An arginine stands out on this target: long, positively charged, and on a helix that also offers acidic and nonpolar neighbors. What should a binder place around it? The target is a DUF3572 domain-containing protein from the bacterium Jannaschia, and the binder is a nanobody. Everything here, structures and outcomes alike, is computed rather than measured: each effect is read by comparing how favorably a structure prediction model rates the interfaces. Whether any of these designs really binds is unknown.

Target sequence: MTQDHAEVIALGALGWLAEADLLDTFMSATGAERDAIRAAAESPEFLGAVLDFALMDDTWVRGICDAQNLSYDSLLRARAALPGGDLPHWT
Starting nanobody, numbered sequentially along the chain: QVQLQESGGGLVQPGGSLRLSCAASGSIISISLVGWYRQAPGKQREPVAISKSETITVYAEPVKGRFTISRDNAQNKVYLQMNSLKPEDTAVYYCWLFDPPEFAASWGQGTQVTVSS

Here is the predicted structure of the unmutated complex.
């Protein structure tokens, strides 16, 4: 999976978190500020953090994957293709 | 609540081109993340192209080099220029928008693109 494809998946996850009213929780967990979210979305590092947060809860993972018609494995592969995901965990 | 309406779909021969258009309600495009998804018959919906800002875009691998997303902030529209179309590009194409002030994502109703000889 290319980094560009992984970024697209992560942006979809960010949108899902917004629809699920989880952005306040995300901001508290990561230290991200509301006003900076748009600019931060340009950063592959930030998008990696979005997926790290989403992967903490199986219900969130399922919601994101259903919304984008993705397998769970595709979400893990997307994390691996973003900065900080350089040790893939294949099962 | 942003409403999105796609247009510009149709039937085209392989190697042809189409330009999709997405009109948004309100003057929201300039501050939003915007993009295109597609869903082929019997397949999952997949991302195609996302404009993260006026200058930063990302593309899915199958369309890279053939498709170009662009914005028109003055008309509050998003476009997808699709060149060198292939039968595997046949799908319903959906406009997508993420509105940071409202923390809300919106979807269009879709426009059919068919690539067939």
């Amino acid at each position: 999976m290319t980094q560009d494809h992984a970024e697209v998946i992560a942006l979809g996850a960010l949108g899902w978190l917004a629809e699920a009213d989880l952005l306040d929780t995300f901001m508290s967990a990561t230290g991200a500020e509301r006003d900076a979210i748009r600019a931060a979305a340009e950063s592959p590092e930030f998008l990696g953090a979005v997926l790290d947060f989403a992967l903490m809860d199986d219900t969130w993972v399922r919601g994101i994957c259903d919304a984008q018609n993705l397998s769970y494995d595709s979400l893990l592969r997307a994390r691996a293709a973003l900065p900080g995901g350089d040790l893939p965990h294949w099962t | 609540q942003v409403q999105l309406q796609e247009s510009g779909g149709g039937l085209v021969q392989p190697g042809g081109s189409l330009r999709l258009s997405c009109a948004a309600s309100g003057s929201i495009i300039s501050i939003s993340l915007v993009g295109w998804y597609r869903q082929a018959p019997g397949k999952q919906r997949e991302p195609v192209a996302i404009s993260k800002s006026e200058t930063i875009t990302v593309y899915a691998e199958p369309v890279k080099g053939r498709f170009t997303i662009s914005r028109d902030n003055a008309q509050n529209k998003v476009y997808l220029q699709m060149n060198s179309l292939k039968p595997e590009d046949t799908a319903v194409y959906y406009c997508w928008l993420f509105d940071p002030p409202e923390f809300a994502a919106s979807w269009g109703q879709g426009t059919q693109v068919t690539v067939s000889s």

The arginine is the target's R38. Near it lie E42, also on a helix, and the nonpolar I37. Elsewhere the site offers acidic D4 and E7, nonpolar V8, L11 and L23, and the small residues G12, G15 and A18. In the starting model, the binder's K52 forms a salt bridge with the target's E7, while its CDR3 loop lies across the small and nonpolar residues. Each round puts substitutions into the best design so far, called the reference.

Problem: S53 sits in the binder's CDR2, a small polar residue. What happens if it becomes a rigid, nonpolar proline, S53P?

Solution: The predicted effect is negative, and the starting design remains the reference. S53 hydrogen-bonds to the target's E42 and rests against it. With P53, the model finds no placement it trusts, so there are no new contacts to compare. One likely reason is that proline's side chain cannot replace serine's hydrogen bond to the acid.

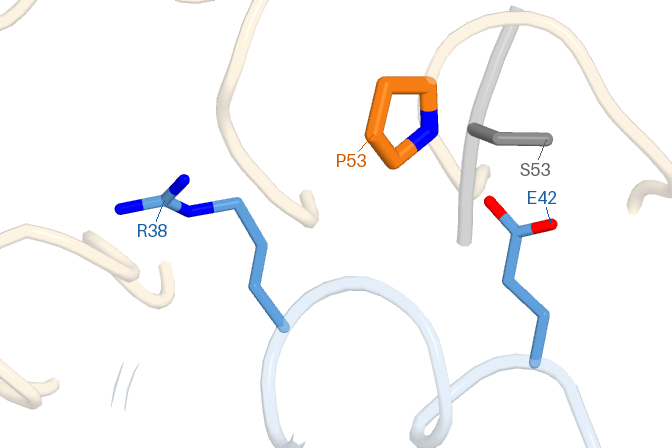
S53P in close-up, with the old side chain in gray, the new one in orange and the target's R38 and E42 in blue. Throughout, dashed lines are the polar contacts of just the one model drawn; the description keeps to bonds found in a majority of the models.

Problem: F98 is an aromatic residue in CDR3. Does adding a hydroxyl to its ring, F98Y, help or hurt?

Solution: F98Y is predicted to destabilize the complex, so the reference stays. F98 packs against the target's G15 and A18, two small residues with no polar side chain. The tyrosine version yields no reliable pose. Perhaps the added hydroxyl is poorly suited to this nonpolar patch.

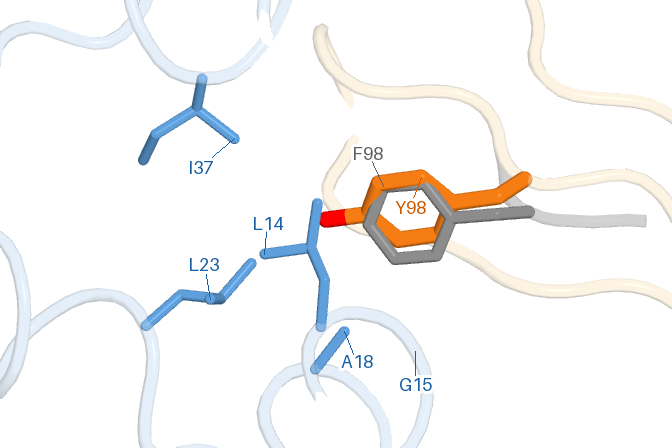
F98Y in close-up, with the target's L14, G15, A18, L23 and I37.

Problem: Back at position 53, what if the serine gives way to a larger, flexible, greasy side chain, S53L?

Solution: Again the predicted effect is negative, and the substitution is not kept. The contact at stake is the same hydrogen bond to E42, which leucine's side chain cannot form. The model commits to no arrangement for L53, so the loss of that polar partner is an inference, not something seen in a new pose.

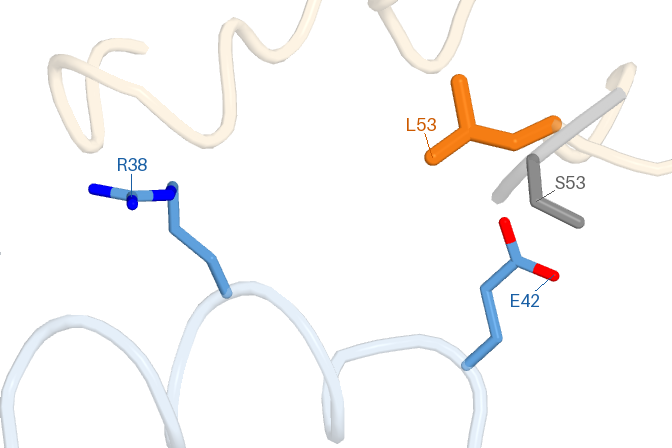
S53L in close-up, with the target's R38 and E42.

Problem: Leucine adds bulk as well as removing polarity. What does S53A do, which removes the hydroxyl and adds no bulk?

Solution: This too is predicted to destabilize the complex; the reference is unchanged. A53 is small enough to fit where serine was, yet the modelled complex is no longer well defined. That fits the idea that, in this version of the binder, the serine's hydroxyl matters to E42.

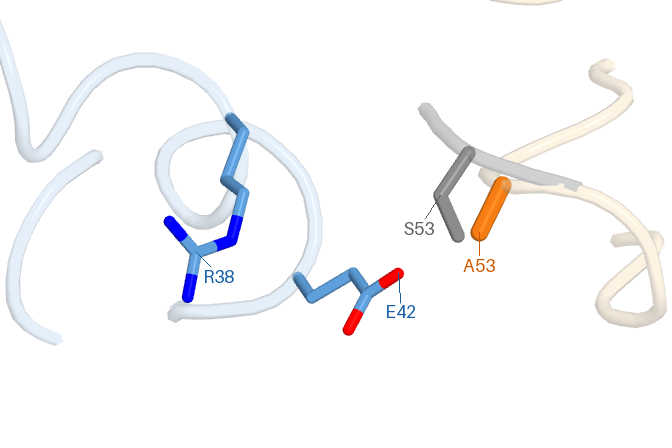
S53A in close-up, with the target's R38 and E42.

Problem: P100 lies in CDR3. What changes when this compact residue becomes a broad aromatic one, P100F?

Solution: The predicted effect is strongly positive, and P100F joins the reference. P100 packs only on the target's R38; F100 keeps that contact and also covers I37. The binder's A60 now touches the target's H5, while I31 gives up its backbone hydrogen bond to R38. The larger nonpolar surface probably suits I37 and can still lie against the arginine.

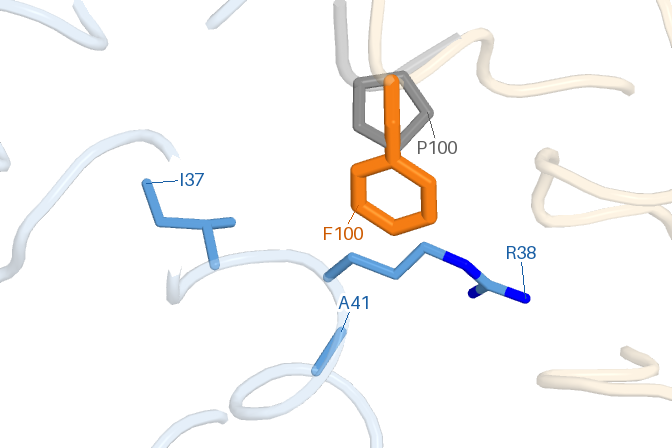
P100F in close-up, with the target's I37, R38 and A41.

Problem: If a larger aromatic can be tried at 100, it can be tried at 105, near the end of CDR3. What does A105F do?

Solution: A105F is predicted to destabilize the complex, and the reference keeps its alanine. A105 packs on the target's G15 and E19. F105 reaches V8, L11 and G12 instead, and the whole binder shifts. P47 trades V8 for H5, I50 trades L11 for D4, W96 gains V8, and Q44 loses N69. The ring is probably too bulky for the original arrangement.

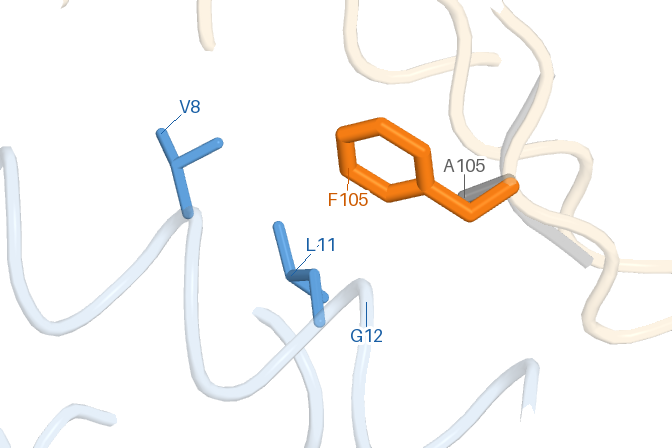
A105F in close-up, with the old binder laid onto the new pose and the target's V8, L11 and G12 shown.

Problem: P101, also in CDR3, is rigid. What if it becomes glycine, the most flexible residue, in P101G?

Solution: The predicted effect is positive, and G101 enters the reference. The backbone at 101 hydrogen-bonds to the target's R34 both before and after, so the direct contact does not explain the gain. Elsewhere, P47 now packs on Q68 and W107 hydrogen-bonds to E19. Greater loop flexibility may allow these adjustments.

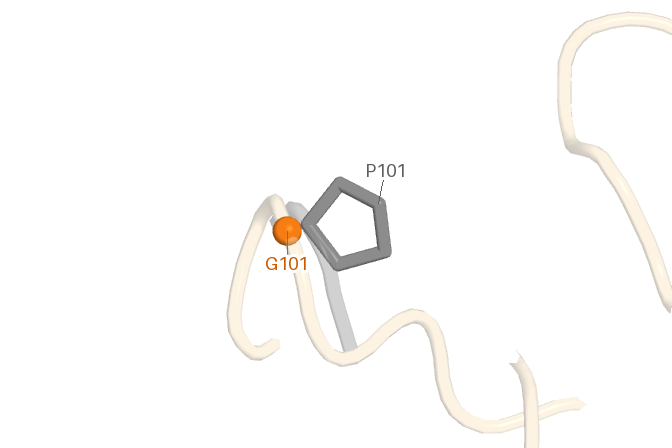
P101G in close-up, with no target residue near enough to be drawn.

Problem: I50 is a CDR2 residue. Leucine has the same number of atoms and is just as nonpolar, so does I50L matter?

Solution: It matters a great deal: the predicted effect is strongly negative, and I50 stays in the reference. I50 packs on the target's V8 and L11, but with L50 the model offers no dependable pose. Since size and polarity hardly differ, the shape of the side chain is the likelier cause.

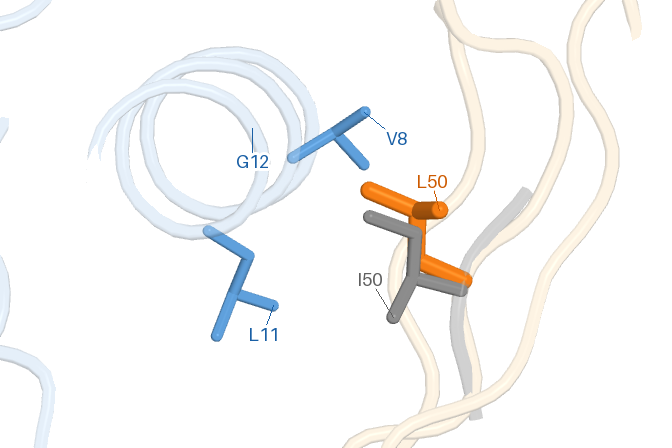
I50L in close-up, with the variant laid onto the earlier design's pose and the target's V8, L11 and G12 shown.

Problem: V58, also in CDR2, is smaller. Does one extra carbon, V58L, fill space or cause trouble?

Solution: V58L is predicted to destabilize the complex severely, and the reference is retained. Both V58 and L58 pack on the target's D4, E7 and V8. The losses lie around them: P47 leaves Q68, A60 leaves H5 and E61 leaves M1. The added bulk may disturb this neighborhood even though its own contacts survive.

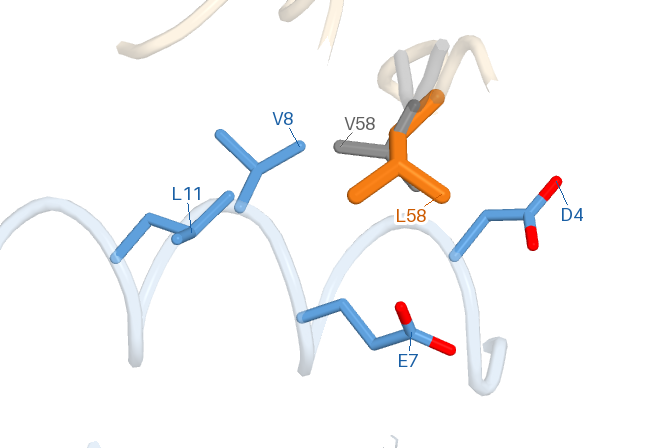
V58L in close-up, with the target's D4, E7, V8 and L11.

Problem: F103 is another CDR3 aromatic. Can F103Y profit from a hydroxyl here?

Solution: The predicted effect is negative, and F103 remains. F103 packs on the target's L23, M27, R34 and I37. Y103 loses M27 but gains a side-chain hydrogen bond to the backbone of R34, while the binder's G101 loses its own backbone bond to R34. A polar group among largely nonpolar neighbors probably costs more than the new bond returns.

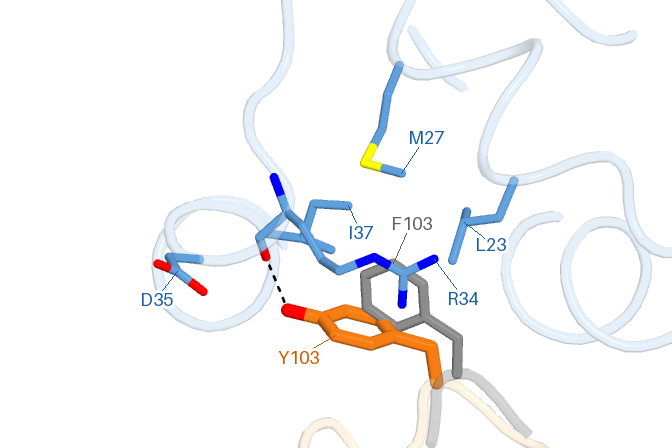
F103Y in close-up, with the target's L23, M27, R34, D35 and I37.

Problem: The reference now carries F100 and G101. What does S53P do in this setting?

Solution: Here S53P is predicted to stabilize the complex, and it enters the reference. S53 hardly meets E42 in this version, so there is less polar contact to lose, which may be why the answer differs from the one in the starting design. P53 packs on the target's R38, and the neighboring E54 gains packing and a backbone hydrogen bond with E42. In exchange, S30 loses its backbone bond to R38 and I56 its contact with E42.

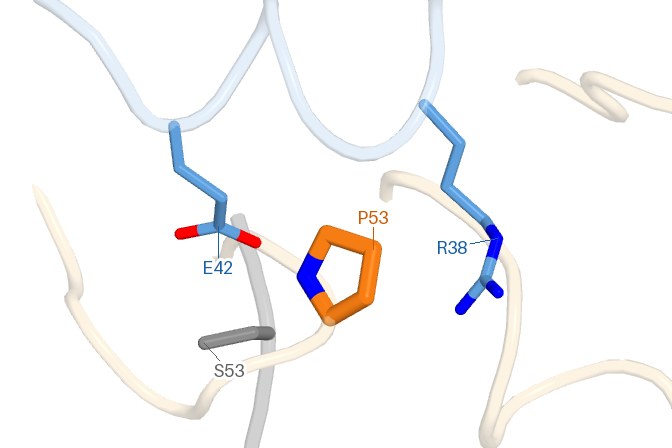
S53P in close-up on the updated reference, with the target's R38 and E42.

Problem: What if two CDR3 aromatics shrink together, F98L+F100S?

Solution: The pair is predicted to destabilize the complex badly, and neither substitution is kept. F98 packs on the target's G15 and A18, whereas L98 touches L14. F100 covers I37, R38 and A41, whereas S100 keeps only R38. Backbone bonds from R45 to N69 and from Y59 to D4 also vanish, as does A60's contact with H5. Lost aromatic surface is a plausible cause, but the round cannot divide the blame.

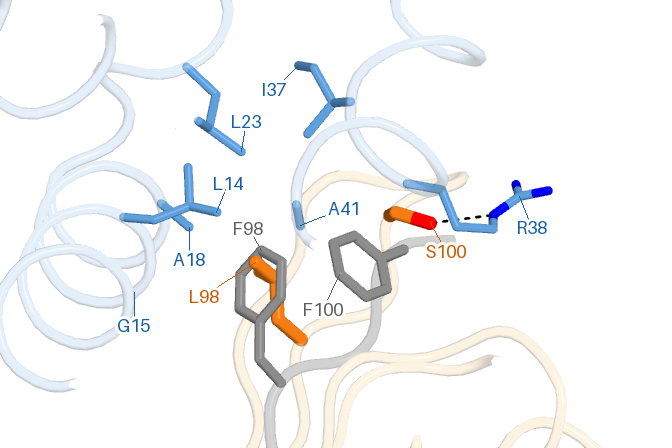
F98L+F100S in close-up, with the target's L14, G15, A18, L23, I37, R38 and A41.

Problem: Now one residue turns polar and another grows, I50N+F98W. Does the interface tolerate both?

Solution: The predicted effect is strongly negative, and the reference stands. I50 packs on V8 and L11, and F98 on G15 and A18; the double variant gives no pose clear enough to show what replaces those contacts. A polar amide is an unlikely partner for V8 and L11, though the larger tryptophan may contribute just as much.

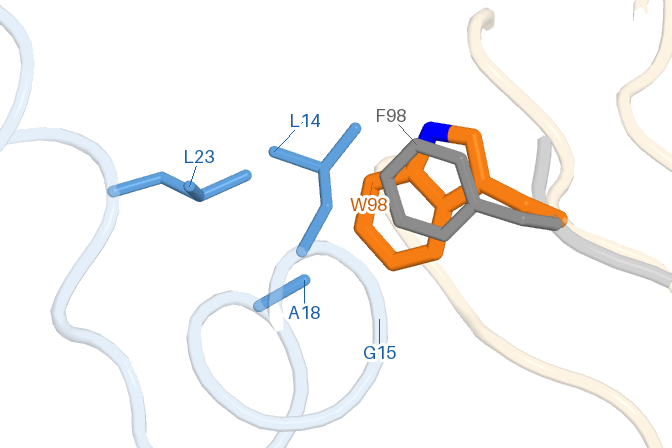
F98W, from the I50N+F98W round, laid onto the earlier design's pose with the target's L14, G15, A18 and L23.

Problem: E54 in CDR2 is near the target's E42. Would reversing its charge, E54K, turn repulsion into attraction?

Solution: It is predicted to destabilize the complex markedly, so E54 stays. The backbone hydrogen bond from position 54 to E42 survives, but the side chain's packing on E42 does not, and no salt bridge appears. Farther away, Y59 loses its backbone bond to D4 and K64 its packing there. These losses agree with the result without explaining why the opposite charges fail to pair.

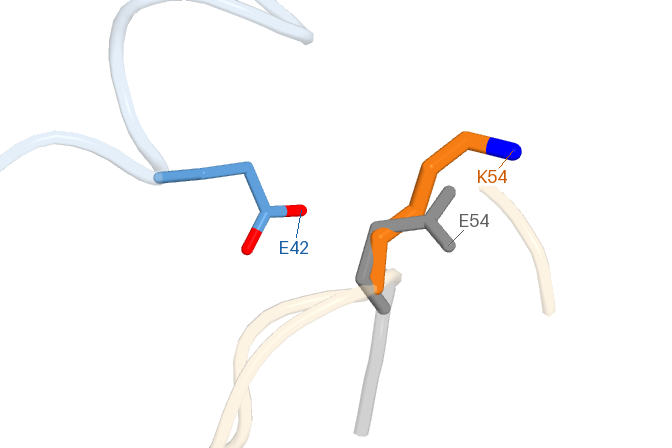
E54K in close-up, with the target's E42.

Problem: Two nonpolar residues are trimmed at once, I56V in CDR2 and F103L in CDR3. Is less surface a handicap?

Solution: The predicted effect is positive, and both substitutions enter the reference. I56 has only a marginal contact with E42, and V56 has no lasting one. F103 packs on L23, M27, R34 and I37, while L103 keeps only L23 and R34. Fewer contacts do not explain an improvement; a less crowded fit is possible, and the two contributions cannot be separated.

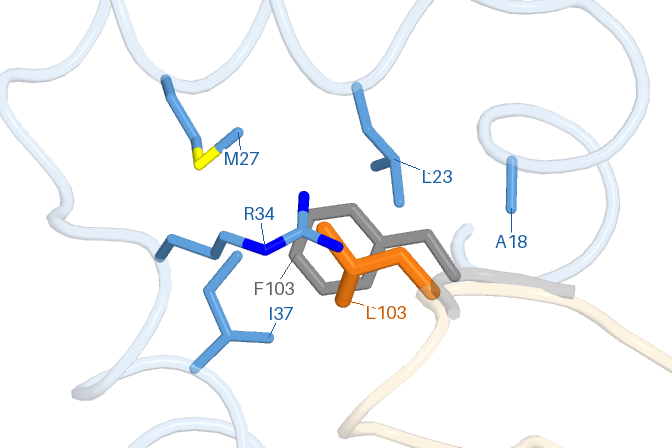
F103L, from the I56V+F103L round, in close-up with the target's A18, L23, M27, R34 and I37.

Problem: What follows from I31A+E54D, which trims a CDR1 residue and shortens the acid in CDR2?

Solution: The predicted effect is neutral, and the reference stays as it is. I31 packs on the target's R38, a contact A31 all but loses. D54 keeps its packing and backbone hydrogen bond with E42 and adds a salt bridge to R38, though its charge also lies close to E42's. L103 regains I37. Gains and losses may simply cancel.

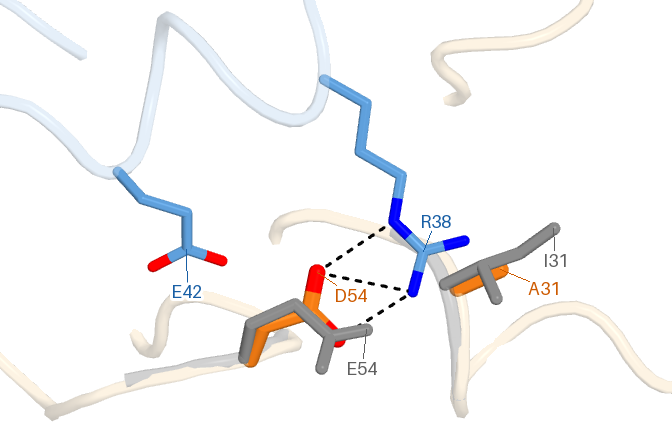
I31A+E54D in close-up, with the target's R38 and E42.

The best design overall is therefore the reference carrying S53P, I56V, P100F, P101G and F103L, predicted to be far better than the start, with a confident modelled interface.

Final sequence: QVQLQESGGGLVQPGGSLRLSCAASGSIISISLVGWYRQAPGKQREPVAISKPETVTVYAEPVKGRFTISRDNAQNKVYLQMNSLKPEDTAVYYCWLFDFGELAASWGQGTQVTVSS

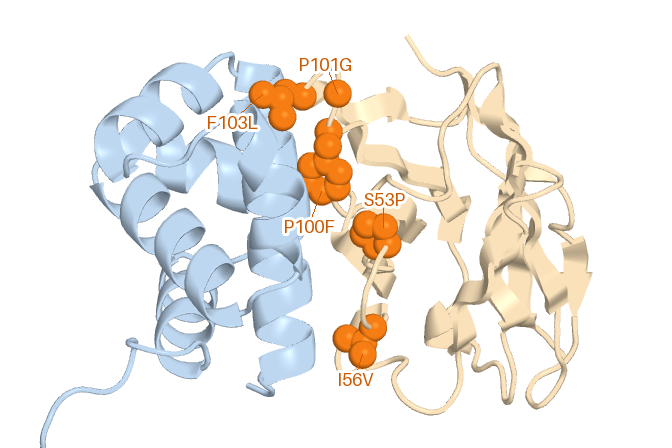
The whole final complex, with the target in pale blue, the binder in pale orange and the side chains that differ from the start as orange spheres.

What, then, does this target want from a binder? Against V8, L11 and their acidic neighbors, the predictions favor compact, branched nonpolar side chains: isoleucine at 50 and valine at 58, with leucine disfavored at both. Against G15 and A18 they favor phenylalanine at 98. Tyrosine fares worse there, while leucine and tryptophan were tried only alongside other substitutions. At 100, an aromatic side chain over I37 and R38 is favored over proline.

At 103, near L23 and R34, the side chain should be nonpolar: tyrosine is disfavored, and leucine looks acceptable, though it arrived together with I56V. Alanine suits 105 better than a bulky ring, and glycine suits 101 better than proline. Position 53 depends on its surroundings, with serine favored in the starting design and proline once F100 and G101 are present. At 54, near both E42 and R38, the predictions favor keeping an acid and avoiding lysine; aspartate is neutral only in combination with I31A. Finally, the final model pairs the binder's K52 with E7 and its K64 with D4. Neither lysine was varied, but a positive charge facing each acid is sensible chemistry to preserve.